The surface covered by the nanobody was a largely helical patch of aromatic and aliphatic side chains, bordered by basic ones, on an ArnR1-like winged helix-turn-helix domain-containing protein from Methanomicrobiales.

Target sequence: MSGRRTAFEIYWEILVFCRTPQSFTAIINRCDLNSKTGQEYLRFLVEKGYIVEVAEGDRIRYVATERAGEYTALFSSLYRKLFDAPPRFKL

Starting nanobody: QVQLVESGGGLVQPGGRLRLSCAASGFTSSILLMQWYRQSPGTERELVAAILVSVGITDYGDSVKGRFTISRDNAKTTVYLEMNSLKPEDTATYYCSALDESTQYWGRGTQVTVSS

The two are predicted to dock like this:
């Protein structure tokens, strides 16, 4: 039985996926988010300096910064303690 | 030596608001995660809200999302739970929990009662 993802897992999924530049649509599809929640998560990540917006012609791409590594390392360590397993995409 | 002390519980009317506080002291290593749980008699303990203390990322249980907000002070030793639009089903004992690098600690709880 699949469990509901925590926001911590969703942030981790976005940052891992965005290690290469990604469109908004690719992010919400990969992370199984609706547009409203995807915008909220990305706004927070940009504000924290974990993601930067990069212009690619007329389109915006999102790419994880070096600082995002601080979060993904922290989350992976915490996840192992809570679930005795490494994190993975749940969908 | 490790202490988690909850405060701010009480009796409120439906639609009301409360602010719970959890003060952490006596920790010898960094607190990684702080959480609020709640439990009503005859039910399982339920996660209400959580915060990754160093980075401020939060998560909420479905039944409280949009109504409750978890936050921390700048010293990262106190977390708060702002509870708005309270409903009778929010009646429970609310417990603070903290996870350091090795151990999960629990407070004694504070009672919240939402009743007309």
């Amino acid at each position: 039985m699949s469990g509901r993802r925590t926001a911590f897992e969703i942030y981790w999924e976005i940052l891992v996926f965005c290690r290469t530049p990604q469109s908004f649509t690719a992010i919400i599809n990969r992370c199984d988010l609706n547009s409203k929640t995807g915008q909220e998560y990305l706004r927070f990540l940009v504000e924290k300096g974990y993601i930067v917006e990069v212009a690619e012609g007329d389109r915006i791409r999102y790419v994880a910064t070096e600082r995002a590594g601080e979060y993904t390392a922290l989350f992976s360590s915490l996840y192992r303690k809570l679930f005795d397993a490494p994190p993975r995409f749940k969908l | 030596q490790v202490q988690l002390v909850e405060s701010g519980g009480g009796l409120v009317q439906p639609g009301g608001r409360l602010r719970l506080s959890c003060a952490a002291s006596g920790f010898t290593s960094s607190i990684l995660l702080m959480q609020w749980y709640r439990q009503s008699p005859g039910t399982e303990r339920e996660l209400v809200a959580a915060i990754l203390v160093s980075v401020g990322i939060t998560d909420y249980g479905d039944s409280v999302k949009g109504r409750f907000t978890i936050s921390r002070d700048n010293a990262k030793t106190t977390v708060y739970l702002e509870m708005n639009s309270l409903k009778p089903e929010d009646t429970a004992t609310y417990y603070c929990s903290a996870l350091d690098e090795s151990t999960q600690y629990w407070g004694r709880g504070t009672q919240v009662t939402v009743s007309s």

All structures and effects on binding were computed rather than measured. Numbering is sequential along each chain and follows no antibody scheme. Initially, the binder's CDR2 lay against target Phe8 and Tyr71, while CDR1 and CDR3 reached target Leu78.

The first round put glycine in place of both Ala50, which rested on target Phe8, and Thr103, a CDR3 residue without a lasting contact. Computed binding went up, and the variant became the working design. Gly50 only grazed Phe8 and Gly103 gained no partner, so the contacts did not explain the improvement.

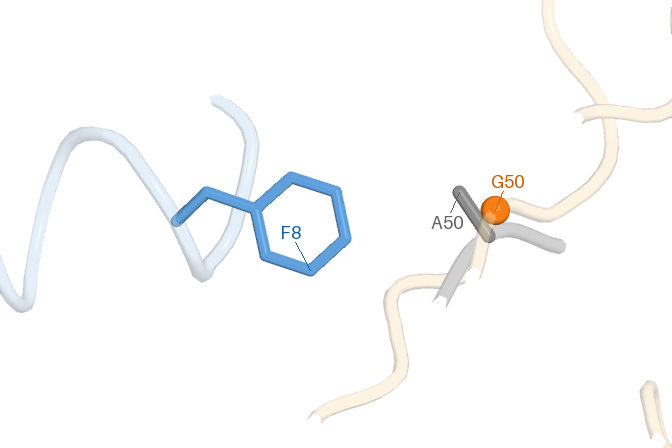
Glycine in place of Ala50 beside target Phe8, with the old side chain gray, the new orange and target residues blue. Throughout, dashed lines are the polar contacts of just the one model drawn; the description keeps to bonds found in a majority of the models.

Round two placed phenylalanine at Leu52, which contacted target Phe8 and Tyr71, and glycine at Glu101, which brushed target Lys81. The pair was predicted to be severely damaging. No reliable pose emerged; the ring may have crowded the target's aromatics, or glycine may have loosened CDR3.

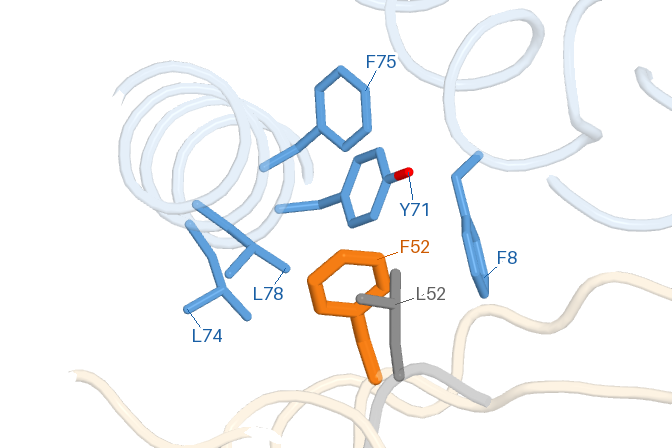
Phenylalanine in place of Leu52, among target Phe8, Tyr71, Leu74, Phe75 and Leu78.

Next came asparagine in place of Ile51 and serine in place of Glu101, residues that only skimmed target Phe8 and Lys81, respectively. Computed binding fell steeply, and the binder's placement became uncertain. Ile51 usually faces a nanobody's core, where a polar amide could unsettle CDR2.

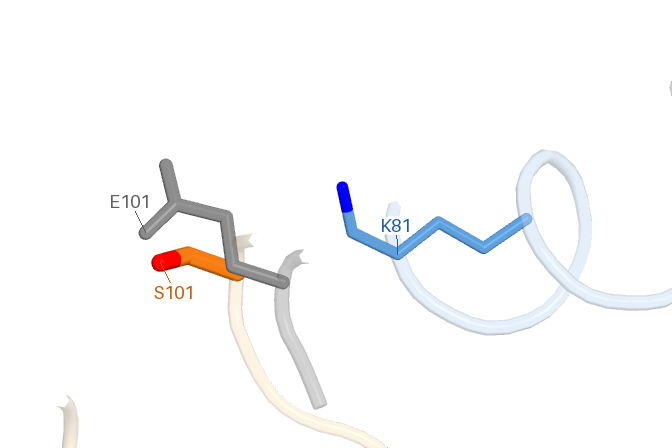
Serine in place of Glu101, near target Lys81.

Round four tested tyrosine in place of Asp59, a CDR2 residue that lay against target Thr6, Ala7 and Phe8 and hydrogen-bonded to the Ala7 backbone. This edit alone was predicted to be highly damaging. No dependable complex resulted, plausibly because a bulky ring could not reproduce the short carboxylate's bond.

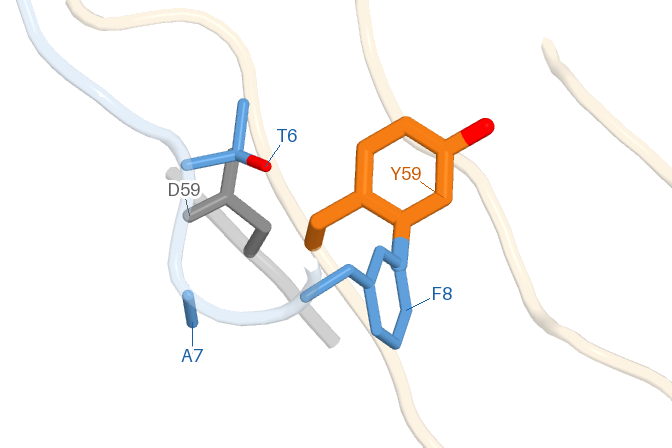
Tyrosine in place of Asp59, beside target Thr6, Ala7 and Phe8.

In round five, alanine stood in place of Ile57, which had touched target Phe8, Tyr11, Phe44 and Tyr71. The edit was predicted to be advantageous and was kept. Ala57 retained all but Tyr71, and binder Val55 gained a backbone hydrogen bond to target Lys48. The smaller side chain probably let CDR2 settle more closely against the aromatic cluster.

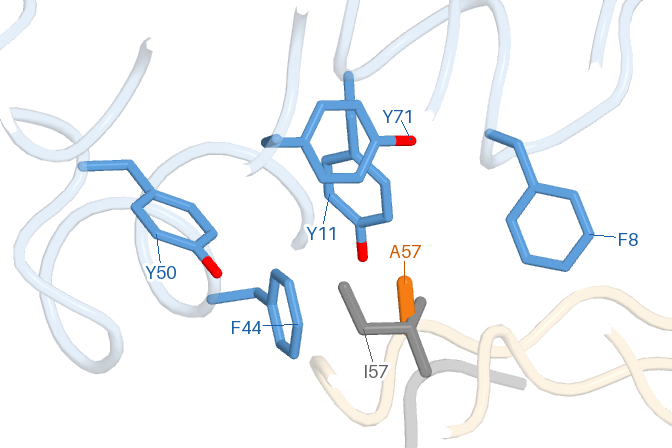
Alanine in place of Ile57, among target Phe8, Tyr11, Phe44, Tyr50 and Tyr71.

Round six combined arginine in place of Leu32, at the fringe of target Leu74 and Leu78, with phenylalanine in place of Leu99, which leaned on target Leu78 and Lys81. Computed binding dropped sharply, leaving no trustworthy pose. Either a charge beside the target's leucines or an oversized ring could have been responsible.

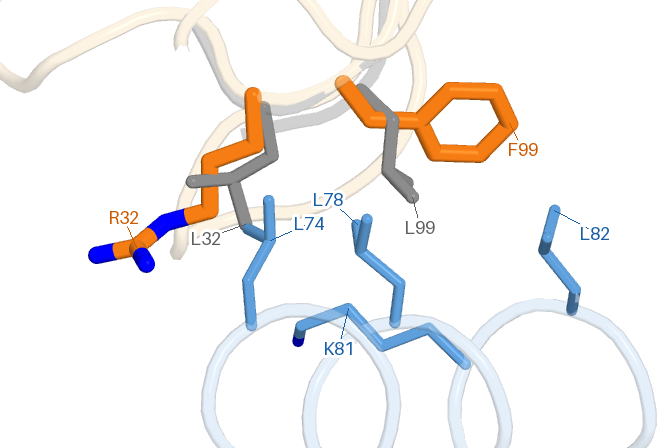
Phenylalanine at Leu99 and arginine at Leu32, overlaid on the earlier pose with target Leu74, Leu78, Lys81 and Leu82.

Serine was then tried in place of Asp59, which by now also formed a salt bridge with target Arg4, alongside lysine in place of Leu99, the neighbor of target Leu78 and Lys81. The predicted damage was large, and the complex was poorly defined. Serine would forfeit the salt bridge, while lysine might repel Lys81.

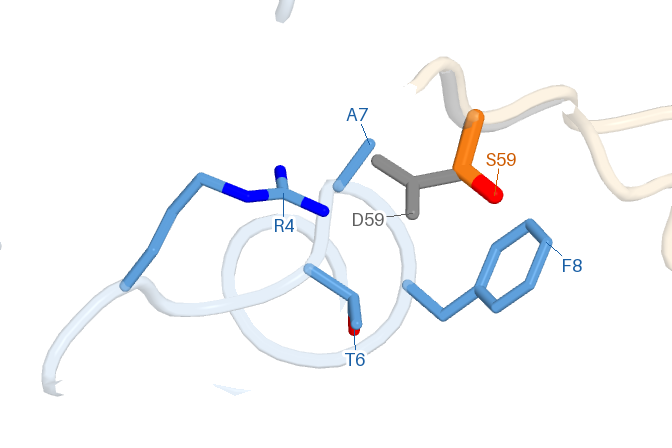
Serine in place of Asp59, overlaid on the earlier pose with target Arg4, Thr6, Ala7 and Phe8.

Round eight introduced lysine in place of Ile51 and glutamate in place of Asp100, marginal neighbors of target Phe8 and Lys81, respectively. Computed binding went down. Both contacts stayed marginal, although Lys81 gained packing from binder Leu32 and a salt bridge from binder Glu101. A charge at the normally buried position 51 may have outweighed these additions.

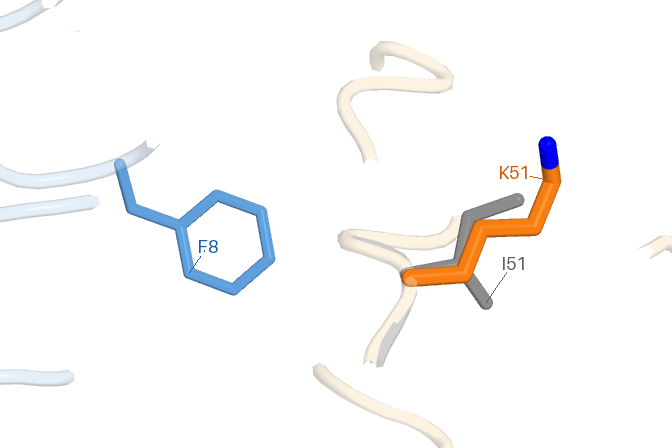
Lysine in place of Ile51, near target Phe8.

Round nine paired isoleucine in place of Leu33, which spanned target Phe8 and Leu78, with asparagine in place of Asp59, the partner of target Arg4 and Ala7. Together they were predicted to be very damaging, and no convincing pose was found. The lost charge was a plausible cause, though altered branching in CDR1 could also have mattered.

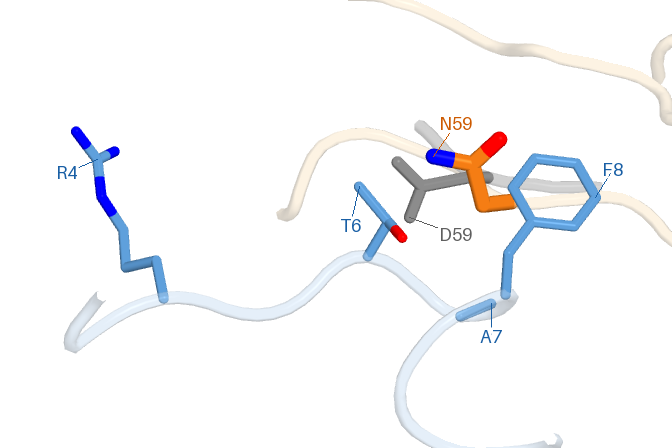
Asparagine in place of Asp59, beside target Arg4, Thr6, Ala7 and Phe8.

The tenth round put lysine in place of Val55, which touched target Glu70, Tyr71 and Leu74 besides its backbone bond to Lys48. Computed binding declined greatly, and the binder could not be placed reliably. Despite the nearby glutamate, a long cation apparently suited this partly hydrophobic site beside Lys48 poorly.

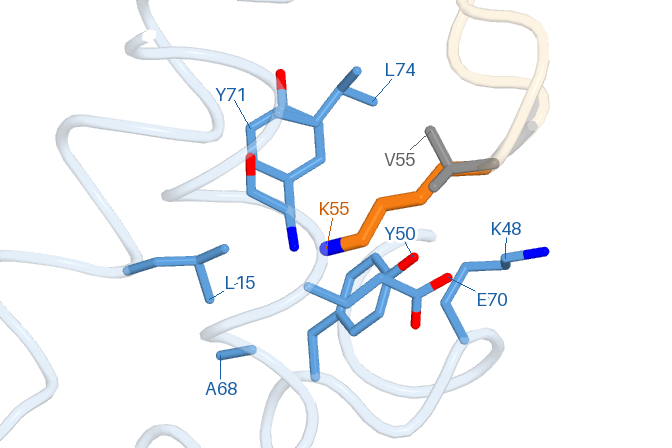
Lysine in place of Val55, overlaid on the earlier pose with target residues including Lys48, Glu70, Tyr71 and Leu74.

Round eleven brought tryptophan in place of Leu32, which scarcely reached target Leu74 and Leu78, and isoleucine in place of Leu52, which sat on target Phe8, Tyr71 and Leu74. The pair was predicted to be strongly advantageous and entered the working design. Trp32 covered target Leu74, Ser77, Leu78 and Lys81, while Ile52 added Leu78 to the earlier contacts. Fuller coverage of this helix was the likely reason, though neither edit was tested alone.

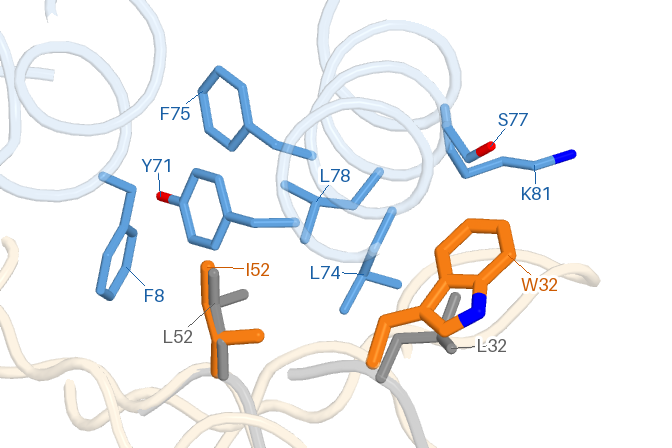
Isoleucine at Leu52 and tryptophan at Leu32, with target Phe8, Tyr71, Leu74, Phe75, Ser77, Leu78 and Lys81.

Tryptophan in place of Gly50 and glutamate in place of Gly103 followed; the glycines had lightly touched target Phe8 and Lys81, respectively. Computed binding went far down. The binder adopted a different pose, with Trp50 hydrogen-bonded to the backbone of target Arg19 and resting on Thr20, Pro21 and Val63, while Glu103 had no stable partner. The indole probably could not fit beside Phe8.

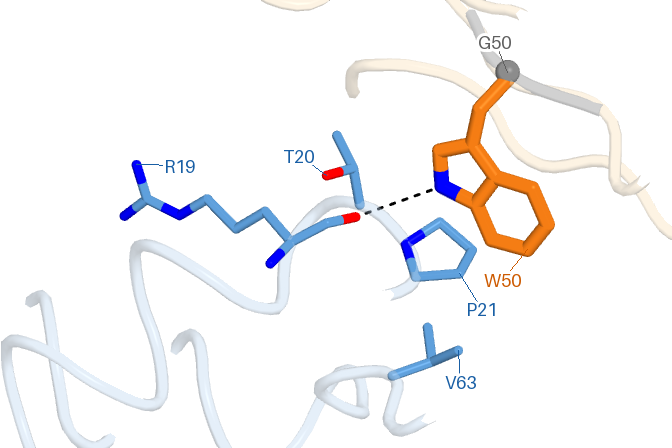
Tryptophan in place of Gly50, with the old binder overlaid on the new pose near target Arg19, Thr20, Pro21 and Val63.

Round thirteen set threonine in place of Ile52, amid target Phe8, Tyr71, Leu74 and Leu78, and glutamate in place of Gln104, which grazed target Leu82. Predicted binding suffered heavily, and no clear pose remained. A hydroxyl in that hydrophobic cluster seemed the likelier cause.

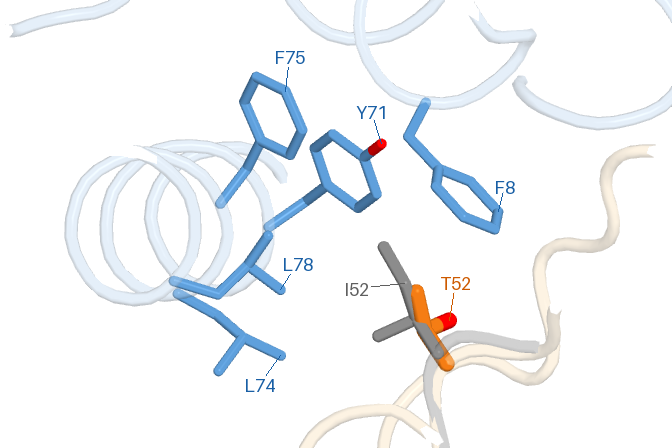
Threonine in place of Ile52, overlaid on the earlier pose with target Phe8, Tyr71, Leu74, Phe75 and Leu78.

In round fourteen, tyrosine took the place of both Val55, then contacting target Lys48, Tyr50 and Tyr71, and Ala57, which faced target Phe8, Tyr11 and Phe44. This was predicted to be severely damaging. The complex was unresolved, perhaps because the added rings kept CDR2 from approaching closely.

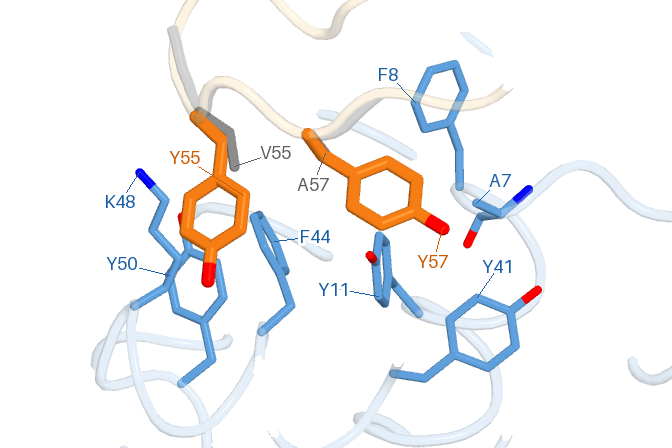
Tyrosines at Val55 and Ala57, overlaid on the earlier pose with target residues including Phe8, Tyr11, Phe44, Lys48 and Tyr50.

Round fifteen used alanine in place of Ser54, which skimmed target Leu74, and leucine in place of Ala57, against target Phe8, Tyr11 and Phe44. A large fall in computed binding followed. Ala54 held no steady contact, and Leu57 additionally reached target Tyr71, but binder Val55 lost both Tyr71 and its bond to target Lys48. This mirrored round five, suggesting that bulk at position 57 displaced the loop.

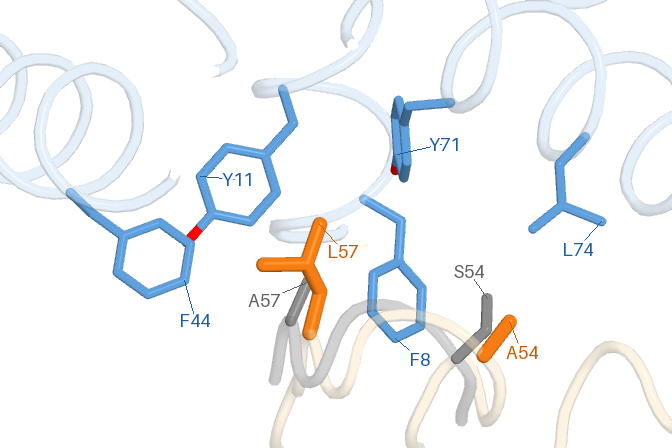
Leucine at Ala57 and alanine at Ser54, with target Phe8, Tyr11, Phe44, Tyr71 and Leu74.

Round sixteen put valine in place of Ile51 and threonine back in place of Gly103, residues in faint contact with target Phe8 and Lys81, respectively. Computed binding dropped steeply, with no credible pose. Such slight contacts did not account for the loss.

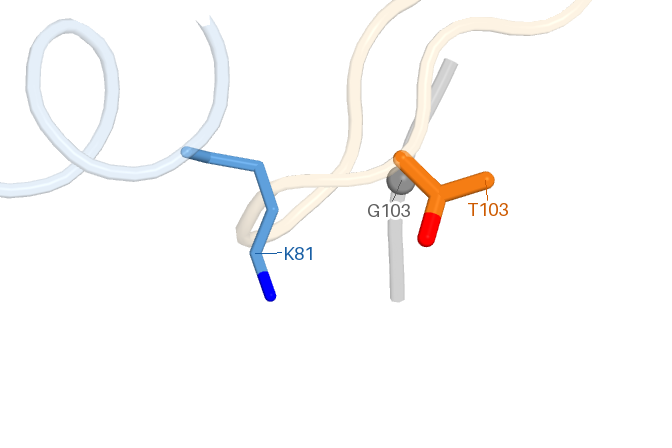
Threonine in place of Gly103, overlaid on the earlier pose with target Lys81.

The best design was that of round eleven, carrying Trp32, Gly50, Ile52, Ala57 and Gly103. Its interface was modelled with confidence, and its computed binding far exceeded that of the start.

Final sequence: QVQLVESGGGLVQPGGRLRLSCAASGFTSSIWLMQWYRQSPGTERELVAGIIVSVGATDYGDSVKGRFTISRDNAKTTVYLEMNSLKPEDTATYYCSALDESGQYWGRGTQVTVSS

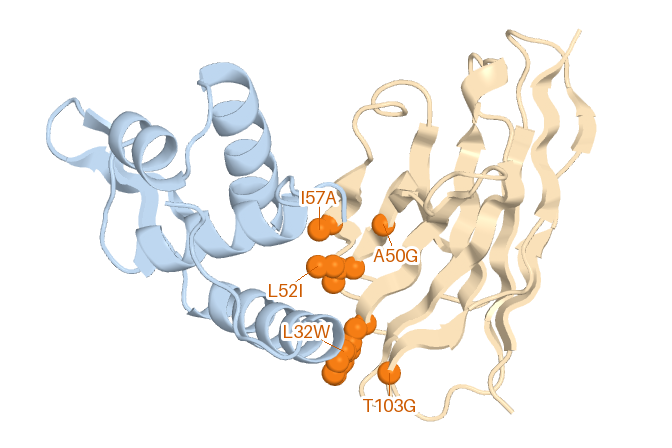
The final complex, with the target pale blue, the binder pale orange and side chains differing from the start as orange spheres.

Overall, the predictions favored hydrophobic side chains sized to each site: a broad aromatic at binder position 32 over target Leu74 and Leu78, aliphatic residues at 33, 52, 55 and 99, and small ones at 50 and 57 beside target Phe8. Binder Asp59 and Asp62 supplied polar anchors to the target's Ala7 backbone and Arg4, respectively. Single edits gave the firmest support to Val55, Ala57 and Asp59; the other preferences rested on paired edits or modelled contacts. The predictions disfavored variants that added bulk at 50 or 57, placed charged or polar groups at the hydrophobic contacts, or replaced Ile51 or Asp59.